# Designing a minibinder against a stress-response A/B barrel protein

The target was a stress-response A/B barrel domain-containing protein from Mycobacteriales.

Target sequence: MPVIHVVTFTFAPDVADEVMADLGAALDDFAPRTGAIRYYHGPDIGVRDGNAHYAVTAVFEGRNAFLDYISDPEHLRLIRDKVAPHLQSRSAVQFDVAPDGFNSPRDAAVFGSAR

Starting binder sequence: SERERRLMRLLHRFKNEPIEKFERIFARRRRAIARGEGGEAEEERFRQQQQAVRQEQREVAEAIRREAGLSPRELADLLEAFLGF

Modelled complex:
Amino acid sequence: MPVIHVVTFTFAPDVADEVMADLGAALDDFAPRTGAIRYYHGPDIGVRDGNAHYAVTAVFEGRNAFLDYISDPEHLRLIRDKVAPHLQSRSAVQFDVAPDGFNSPRDAAVFGSAR
Amino acid sequence: SERERRLMRLLHRFKNEPIEKFERIFARRRRAIARGEGGEAEEERFRQQQQAVRQEQREVAEAIRREAGLSPRELADLLEAFLGF
């Protein structure tokens, strides 16, 4: 059963723009090795005050793929070196999605054919 | 102070030891798969090794809590900052 992972980061108020750009470049480089079917990340687009600063959202084929991702030493180094020094708060959730629970015909076709 | 030095050593362990241990566990799994020795038993061993490392890190975090006098909230924040929860 596919698992959707959602995480948001709020950084210290004085965080430099180059910190988020550096994080984004590192996540772009890491994305093909995450084991995720879909891996999206980026800064908040700034249309509302009080939002978190950065998010990752990903789809894994199952819980074991997600557990491998959170234990992956490449991922943990990225968090230690590029996220943790600037982090004020973090919020995350993972939930199961049945293949027929997707709202997009494209995603339903992709995940409906996955195991 | 001596207390501050102990805390800094614990924080260093908390940040670095799990990564080093996960590196060995992931490398071992890759070698087993490369030799055609992957399978259900190897995956179960891999999951058990991951769980053991996470338990060890919880123990280090609890030592940090005791040494620094952290609240439950502050301990949770420490764990979240470094484990990608």
């Amino acid at each position: 059963m596919p698992v959707i992972h959602v995480v948001t980061f709020t950084f210290a108020p004085d965080v430099a723009d180059e910190v988020m750009a550096d994080l984004g470049a590192a996540l772009d480089d890491f994305a093909p090795r995450t084991g995720a079917i879909r891996y999206y990340h980026g800064p908040d687009i700034g249309v509302r005050d009080g939002n978190a600063h950065y998010a990752v959202t990903a789809v894994f084929e199952g819980r074991n793929a997600f557990l491998d991702y959170i234990s992956d030493p490449e991922h943990l180094r990225l968090i230690r070196d590029k996220v943790a020094p600037h982090l004020q708060s973090r919020s995350a959730v993972q939930f199961d999605v049945a293949p027929d629970g997707f709202n997009s015909p494209r995603d339903a076709a992709v995940f409906g054919s996955a195991r | 102070s001596e207390r501050e030095r102990r805390l800094m050593r614990l924080l260093h362990r908390f940040k670095n030891e799990p990564i080093e241990k996960f590196e060995r566990i992931f490398a071992r799994r890759r070698r087993a798969i490369a030799r055609g020795e992957g399978g259900e038993a190897e995956e179960e061993r891999f999951r058990q090794q991951q769980q053991a490392v996470r338990q060890e890190q919880r123990e280090v975090a609890e030592a940090i809590r005791r040494e620094a006098g952290l609240s439950p909230r502050e301990l949770a924040d420490l764990l979240e900052a470094f484990l990608g929860f």

Every structure and effect described here was predicted by computer, and binding was never measured.

1. Q50L left predicted affinity about level with the starting design. Q50, in binder helix 2, had formed hydrogen bonds with target D68 and S71, whereas leucine only rested against S71. Elsewhere, binder F85 gained contact with target F9, H75 and I79, and binder E23 stopped packing against target R77. These changes may have offset one another. The starting design remained the current lead.

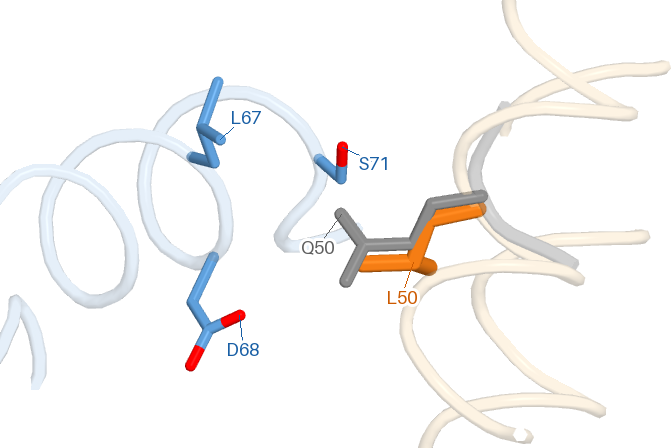
Q50L beside target L67, D68 and S71, with the old side chain in gray, the new one in orange and target residues in blue. Only one of the repeated predictions is pictured each time, with dashes for its possible hydrogen bonds; a bond that most other predictions lack is treated as absent in the text.

2. F22E gave a predicted loss. The ring of F22, in binder helix 1, had lain against target S71, P73 and L76. Glutamate kept P73 and formed a salt bridge with target R77, but the binder sat differently on the target. The new charge pair apparently could not replace the ring's nonpolar contact.

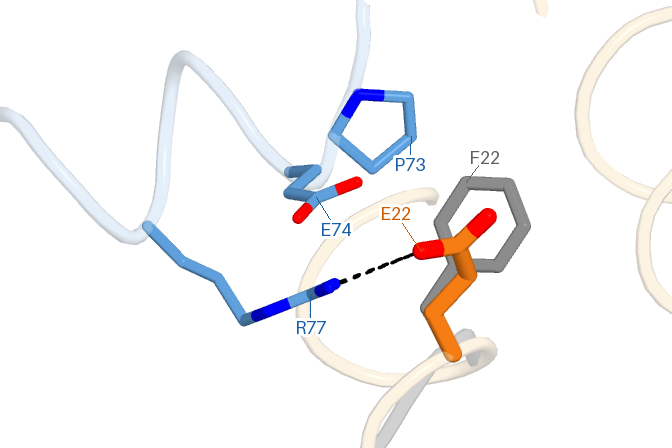
F22E with target P73, E74 and R77, the old binder superimposed on the new placement.

3. E23P was predicted to be very damaging. E23, also in binder helix 1, had leaned on target P73 and made a salt bridge with target R77. With proline, the binder could not be placed reliably. Proline lacks the charge and tends to disrupt helices, and either could have contributed.

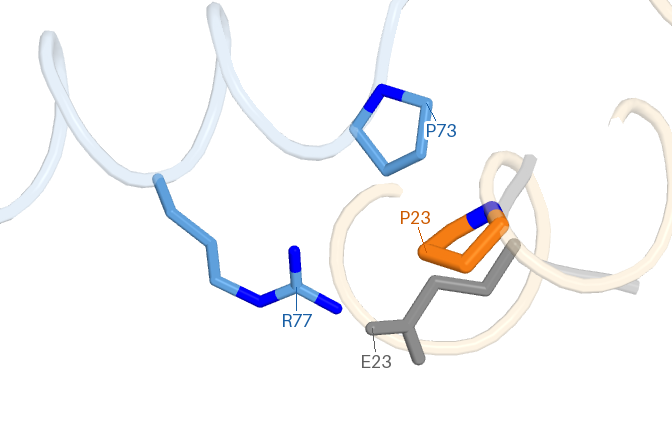
E23P overlaid on the starting complex, near target P73 and R77.

4. With E80V, predicted affinity fell. E80, in binder helix 3, had only grazed target R90. Valine instead met target I70, in a different binding arrangement. Losing so faint a contact hardly explains the result, though a β-branched residue may have suited the helix poorly.

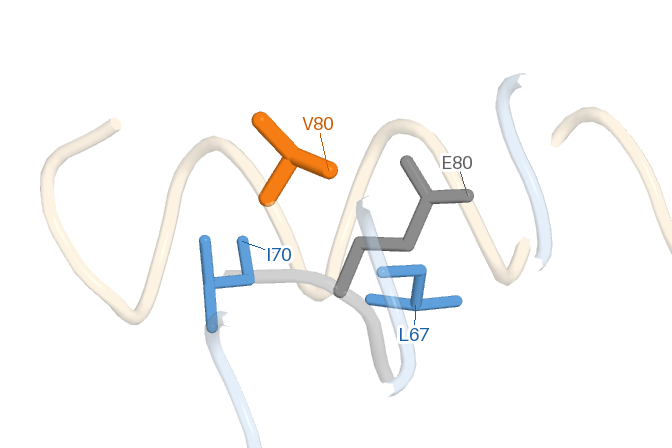
E80V with target L67 and I70, the old binder superimposed on the new placement.

5. E23W brought a large predicted loss. Tryptophan replaced the glutamate that had engaged target P73 and R77, and no dependable complex emerged. Since tryptophan does not break a helix as proline does, the result suggested that the glutamate itself mattered, although the added bulk could also have interfered.

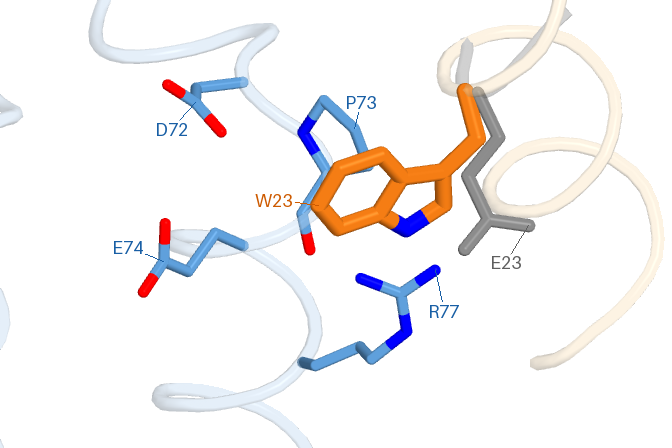
W23 of the E23W design overlaid on the starting complex, near target D72, P73, E74 and R77.

6. Together, F26H, F46L and R73S were predicted to be tolerated, with little net change. In binder helix 1, F26 had covered target D68, S71, D72 and P73, whereas histidine merely brushed target R77. In helix 2, leucine lost the contact that F46 had made with target D68. In helix 3, serine lightly touched target R63, where arginine had had no regular partner. The binder docked differently, so this said little about the rings' value in the original arrangement. The mutations were not kept.

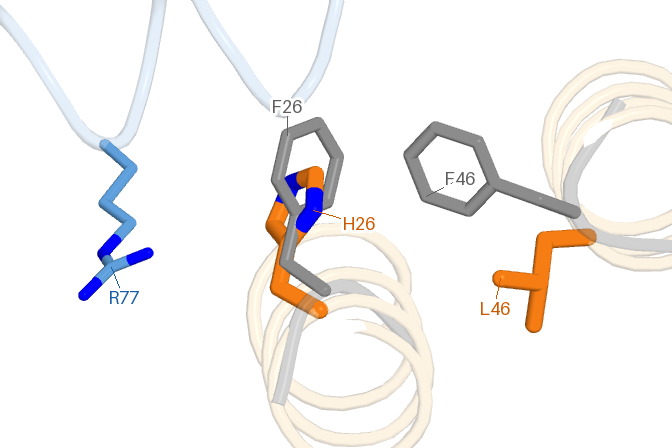
F26H and F46L with target R77, the old binder superimposed on the new placement.

7. L11Y, E80Q and L83M jointly produced a predicted gain. Binder position 11, in helix 1, had no lasting target contact before or after. Q80 skimmed target L87 as well as R90. In the binder's terminal loop, M83 settled against target R90, whereas leucine had only grazed target I70 and L76. Binder R47 and Q50 gained hydrogen bonds to the backbone of target N64 and L67, respectively, and binder F85 reached target F9. Meanwhile, Q50 lost its bond to target D68, and binder F22 and E23 lost their respective packing against target P73 and R77. Flexible methionine may have suited the long side chain of R90, but no mutation could be credited alone. This design became the current lead.

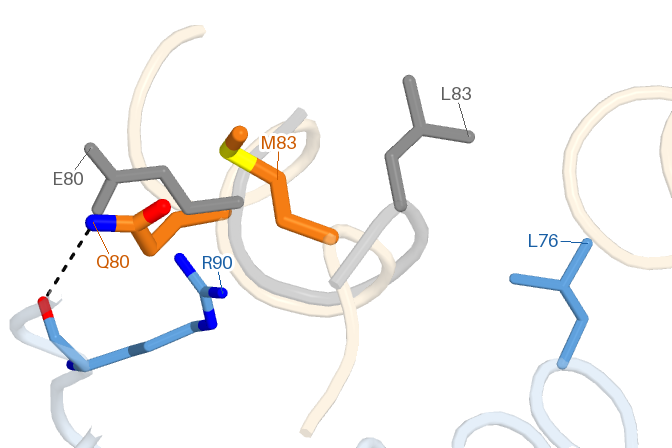
E80Q and L83M with target L76 and R90.

8. Q50M, made on the new lead, was predicted to be harmful. Methionine still lay against target S71 but lost the hydrogen bonds to that residue and to the backbone of target L67, while binder I19 picked up target P73. Leucine had been tolerated here before the L67 bond existed, so glutamine may have become more valuable in this lead.

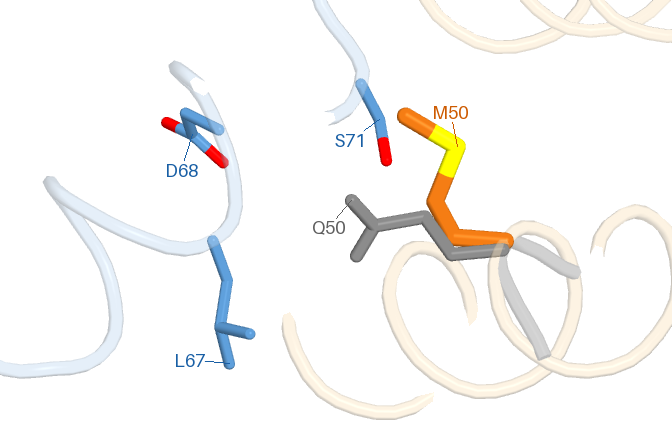
Q50M with target L67, D68 and S71.

9. R29M lowered predicted affinity. R29, in binder helix 1, had formed a salt bridge with target D68, and methionine found no lasting partner. The hydrogen bonds from binder R47 and Q50 to the target backbone also disappeared, suggesting that the charge pair had steadied its surroundings.

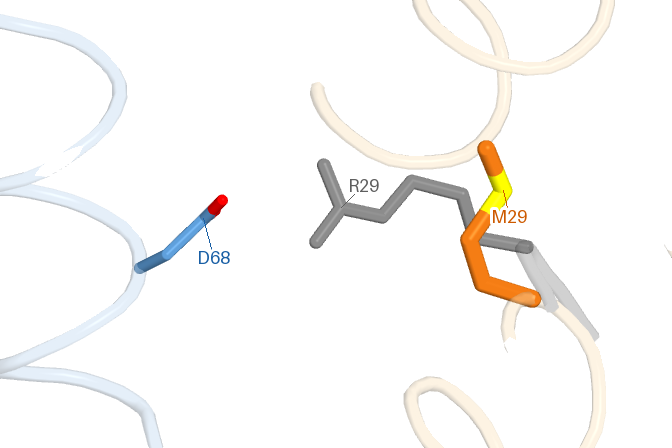
R29M with target D68.

10. Combining F22Y, F26E and F85I caused a large predicted loss. F85, the binder's last residue, had nestled among target F9, L23, L27, V56, H75, L78, I79 and V83, its backbone hydrogen-bonded to target H5, Y69 and H75. Isoleucine retained only I79, and its backbone bonded to target R90 in a repositioned complex. Binder Y22 traded target S71 and L76 for P73, and binder E26 exchanged the ring's broad contact for a salt bridge with target R77. Leaving the hydrophobic pocket was probably costly, though its effect was not isolated.

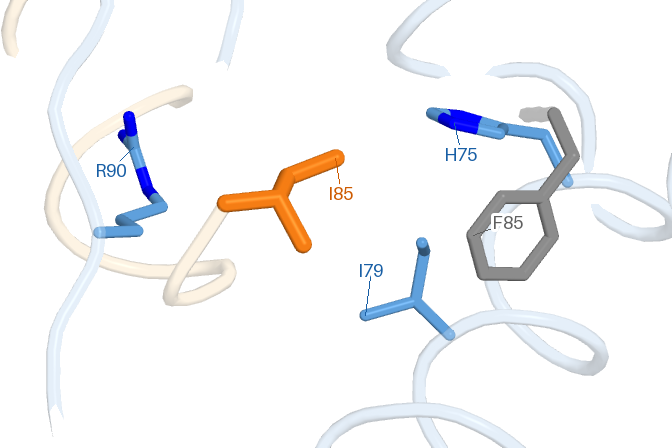
F85I with target H75, I79 and R90, the old binder superimposed on the new placement.

11. After E23Q, predicted affinity fell sharply. Glutamine kept the contact with target P73, but the salt bridge with target R77 became a hydrogen bond, and binder Q50 lost its bond to the target L67 backbone. Because glutamine is close to glutamate in size, this pointed to the negative charge as the key property, one that proline and tryptophan had also lacked.

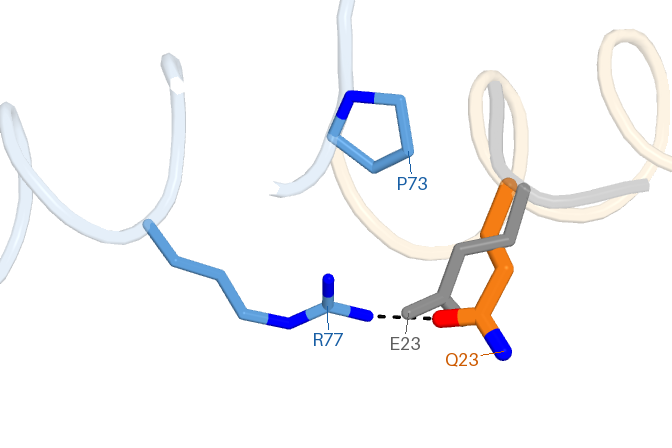
E23Q with target P73 and R77.

12. F26L was predicted to be severely damaging. The ring had spanned target D68, S71, D72 and P73, and with leucine the binder's position became uncertain. Hydrophobic character alone seemed insufficient, and this arrangement probably needed a broad, flat side chain. Histidine had been tolerated, but alongside other mutations and in a different arrangement.

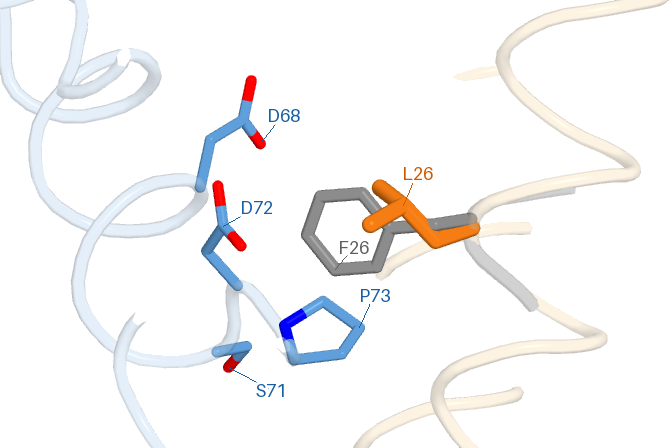
F26L overlaid on the lead's complex, near target D68, S71, D72 and P73.

13. R29V, R47M and M83Q led to a steep predicted loss. Both binder arginines had formed salt bridges with target D68. R47, in helix 2, had also lain along target N64 and L67 and bonded to the N64 backbone, while binder M83 had rested on target R90. The new complex could not be modelled reliably. Removing both positive charges near D68 was a plausible cause, but M83Q may have shared the blame.

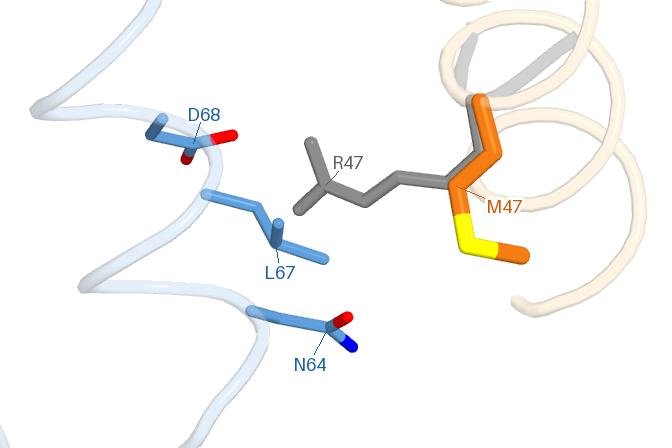
R47M overlaid on the lead's complex, near target N64, L67 and D68.

14. The design carrying E23P, F82Y and F85Y showed a large predicted loss. It had no trustworthy placement. In the lead, binder E23 had paired with target R77, F82 in binder helix 3 had contacted target R80 and A84, and binder F85 had filled the pocket. Added hydroxyl groups may have fitted poorly, but proline had already been very damaging alone, so the tyrosines could not be judged.

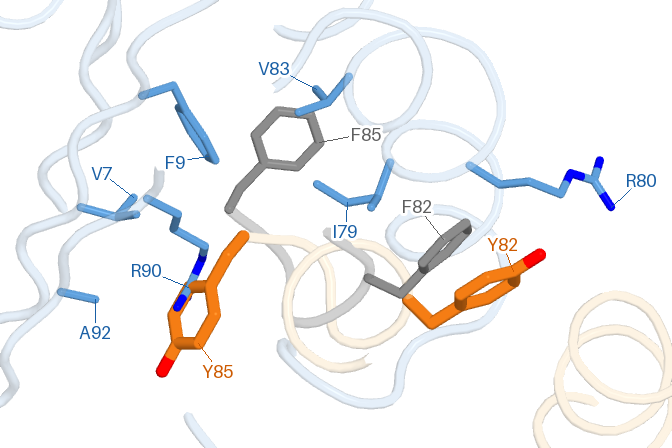
F85Y and F82Y overlaid on the lead's complex, near target F9, I79, R80, V83 and R90.

15. E23P alone, now on the current lead, was again predicted to be very harmful. Without the glutamate that had met target P73 and R77, the binder found no well-defined position. The mutations from design 7 therefore did not rescue proline, and a large loss did not require the tyrosines.

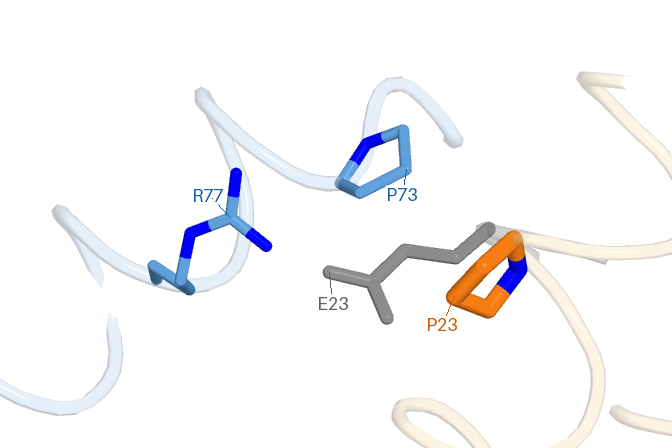
E23P overlaid on the lead's complex, near target P73 and R77.

16. With F26E, R54L and Q80R, predicted affinity fell steeply. Binder E26 only brushed target P73. In binder helix 2, R54 had bonded to the backbone of target I70, whereas leucine just grazed target L67 and I70. The binder's new R80 lay against target R90. Binder Q50 swapped its hydrogen bonds with target L67 and S71 for bonding to D68, and both it and binder Q51 came to rest on L67. Replacing a ring with an acid near target D68 and D72 was a likely cause, though not a proven one.

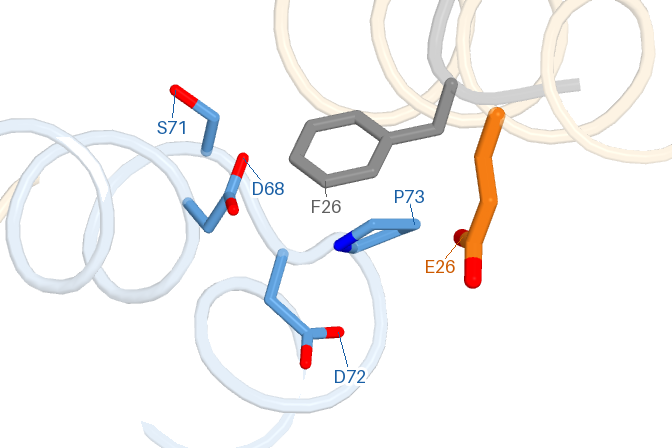
F26E with target D68, S71, D72 and P73.

17. N16G, A81G and F85L were together predicted to be highly damaging. In binder helix 1, G16 lost asparagine's hydrogen bond to target R80, while G81 in helix 3 kept alanine's faint contacts. Binder L85 preserved the backbone hydrogen bonds but no longer reached target L23, L27 or L78. Among other shifts, the salt bridge from binder R29 to target D68 disappeared. An underfilled pocket and helices loosened by glycine could both have contributed.

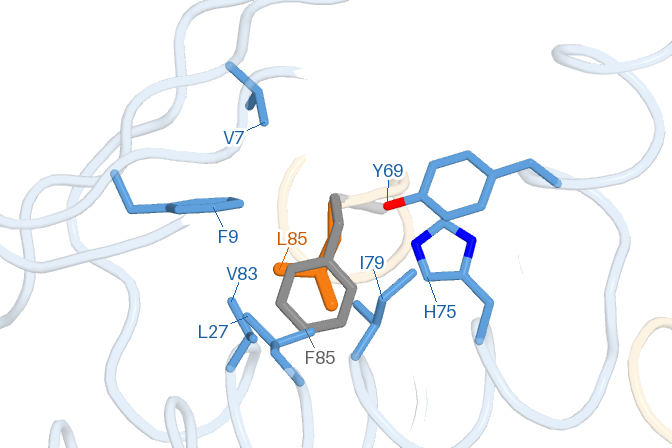
F85L among target V7, F9, L27, Y69, H75, I79 and V83.

18. R54Q was predicted to be advantageous. Glutamine gave up arginine's hydrogen bond to the backbone of target I70 and only skimmed I70 and S71. Binder I19 gained contact with target P73, and binder R47 stopped packing against target N64. These contacts did not explain the gain. The design became the current lead.

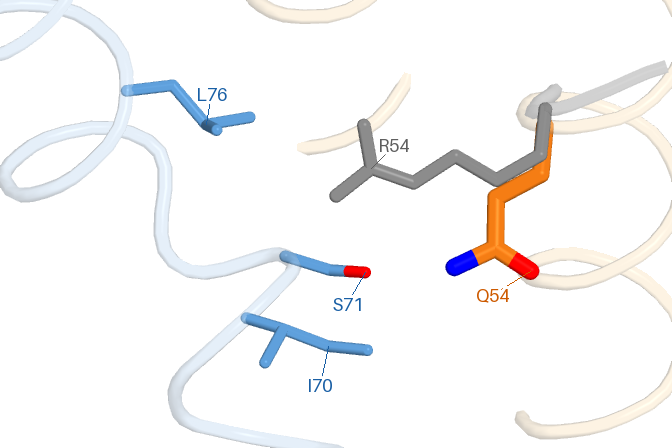
R54Q with target I70, S71 and L76.

19. F46D resulted in a large predicted loss. Binder F46 had only lightly touched target D68, and aspartate made no lasting contact. Binder Q50 also lost its hydrogen bonds to target S71 and the L67 backbone. Uncharged leucine had been tolerated in design 6, albeit with other changes, so repulsion from D68 was a reasonable inference. The lead was retained.

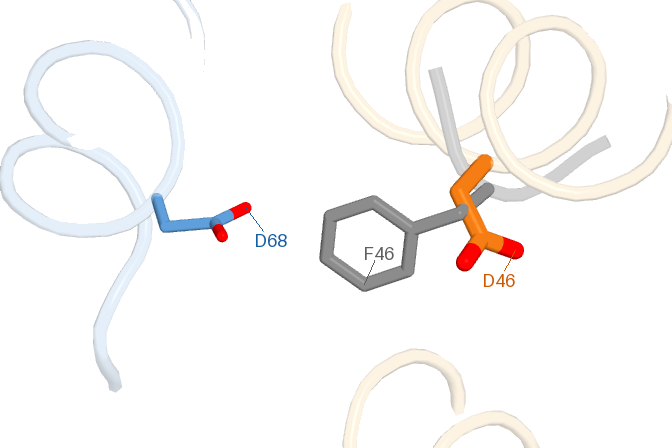
F46D with target D68.

The best design overall was design 18, which carried L11Y, R54Q, E80Q and L83M. Its predicted affinity was far above that of the starting binder, and its interface was modelled with confidence.

Final binder sequence: SERERRLMRLYHRFKNEPIEKFERIFARRRRAIARGEGGEAEEERFRQQQQAVQQEQREVAEAIRREAGLSPRELADLLQAFMGF

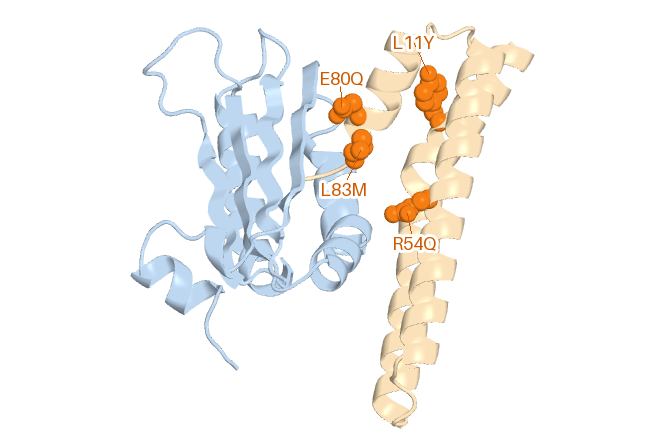
The whole final complex, with the target in pale blue, the binder in pale orange and side chains that differ from the start as orange spheres.

In binder helix 1, the predictions favored nonpolar side chains supported by charge pairs. I19, F22 and F26 covered the target surface around S71, P73 and L76, with phenylalanine preferred at 22 and 26. The clearest preference was for a negative charge at binder position 23, facing target R77. Around target D68, the favored binder residues were arginine at 29, probably arginine at 47, and a hydrogen-bonding glutamine at 50. Glutamine was also preferred to arginine at 54.

At the binder's C-terminus, the predictions favored designs with F85 filling the target's hydrophobic pocket and Q80 and M83 beside target R90, although the evidence for these residues came from combined mutations. They argued against removing the charge at binder position 23, shrinking F26 to leucine, placing valine at 80, or putting acids at 22, 46 and probably 26.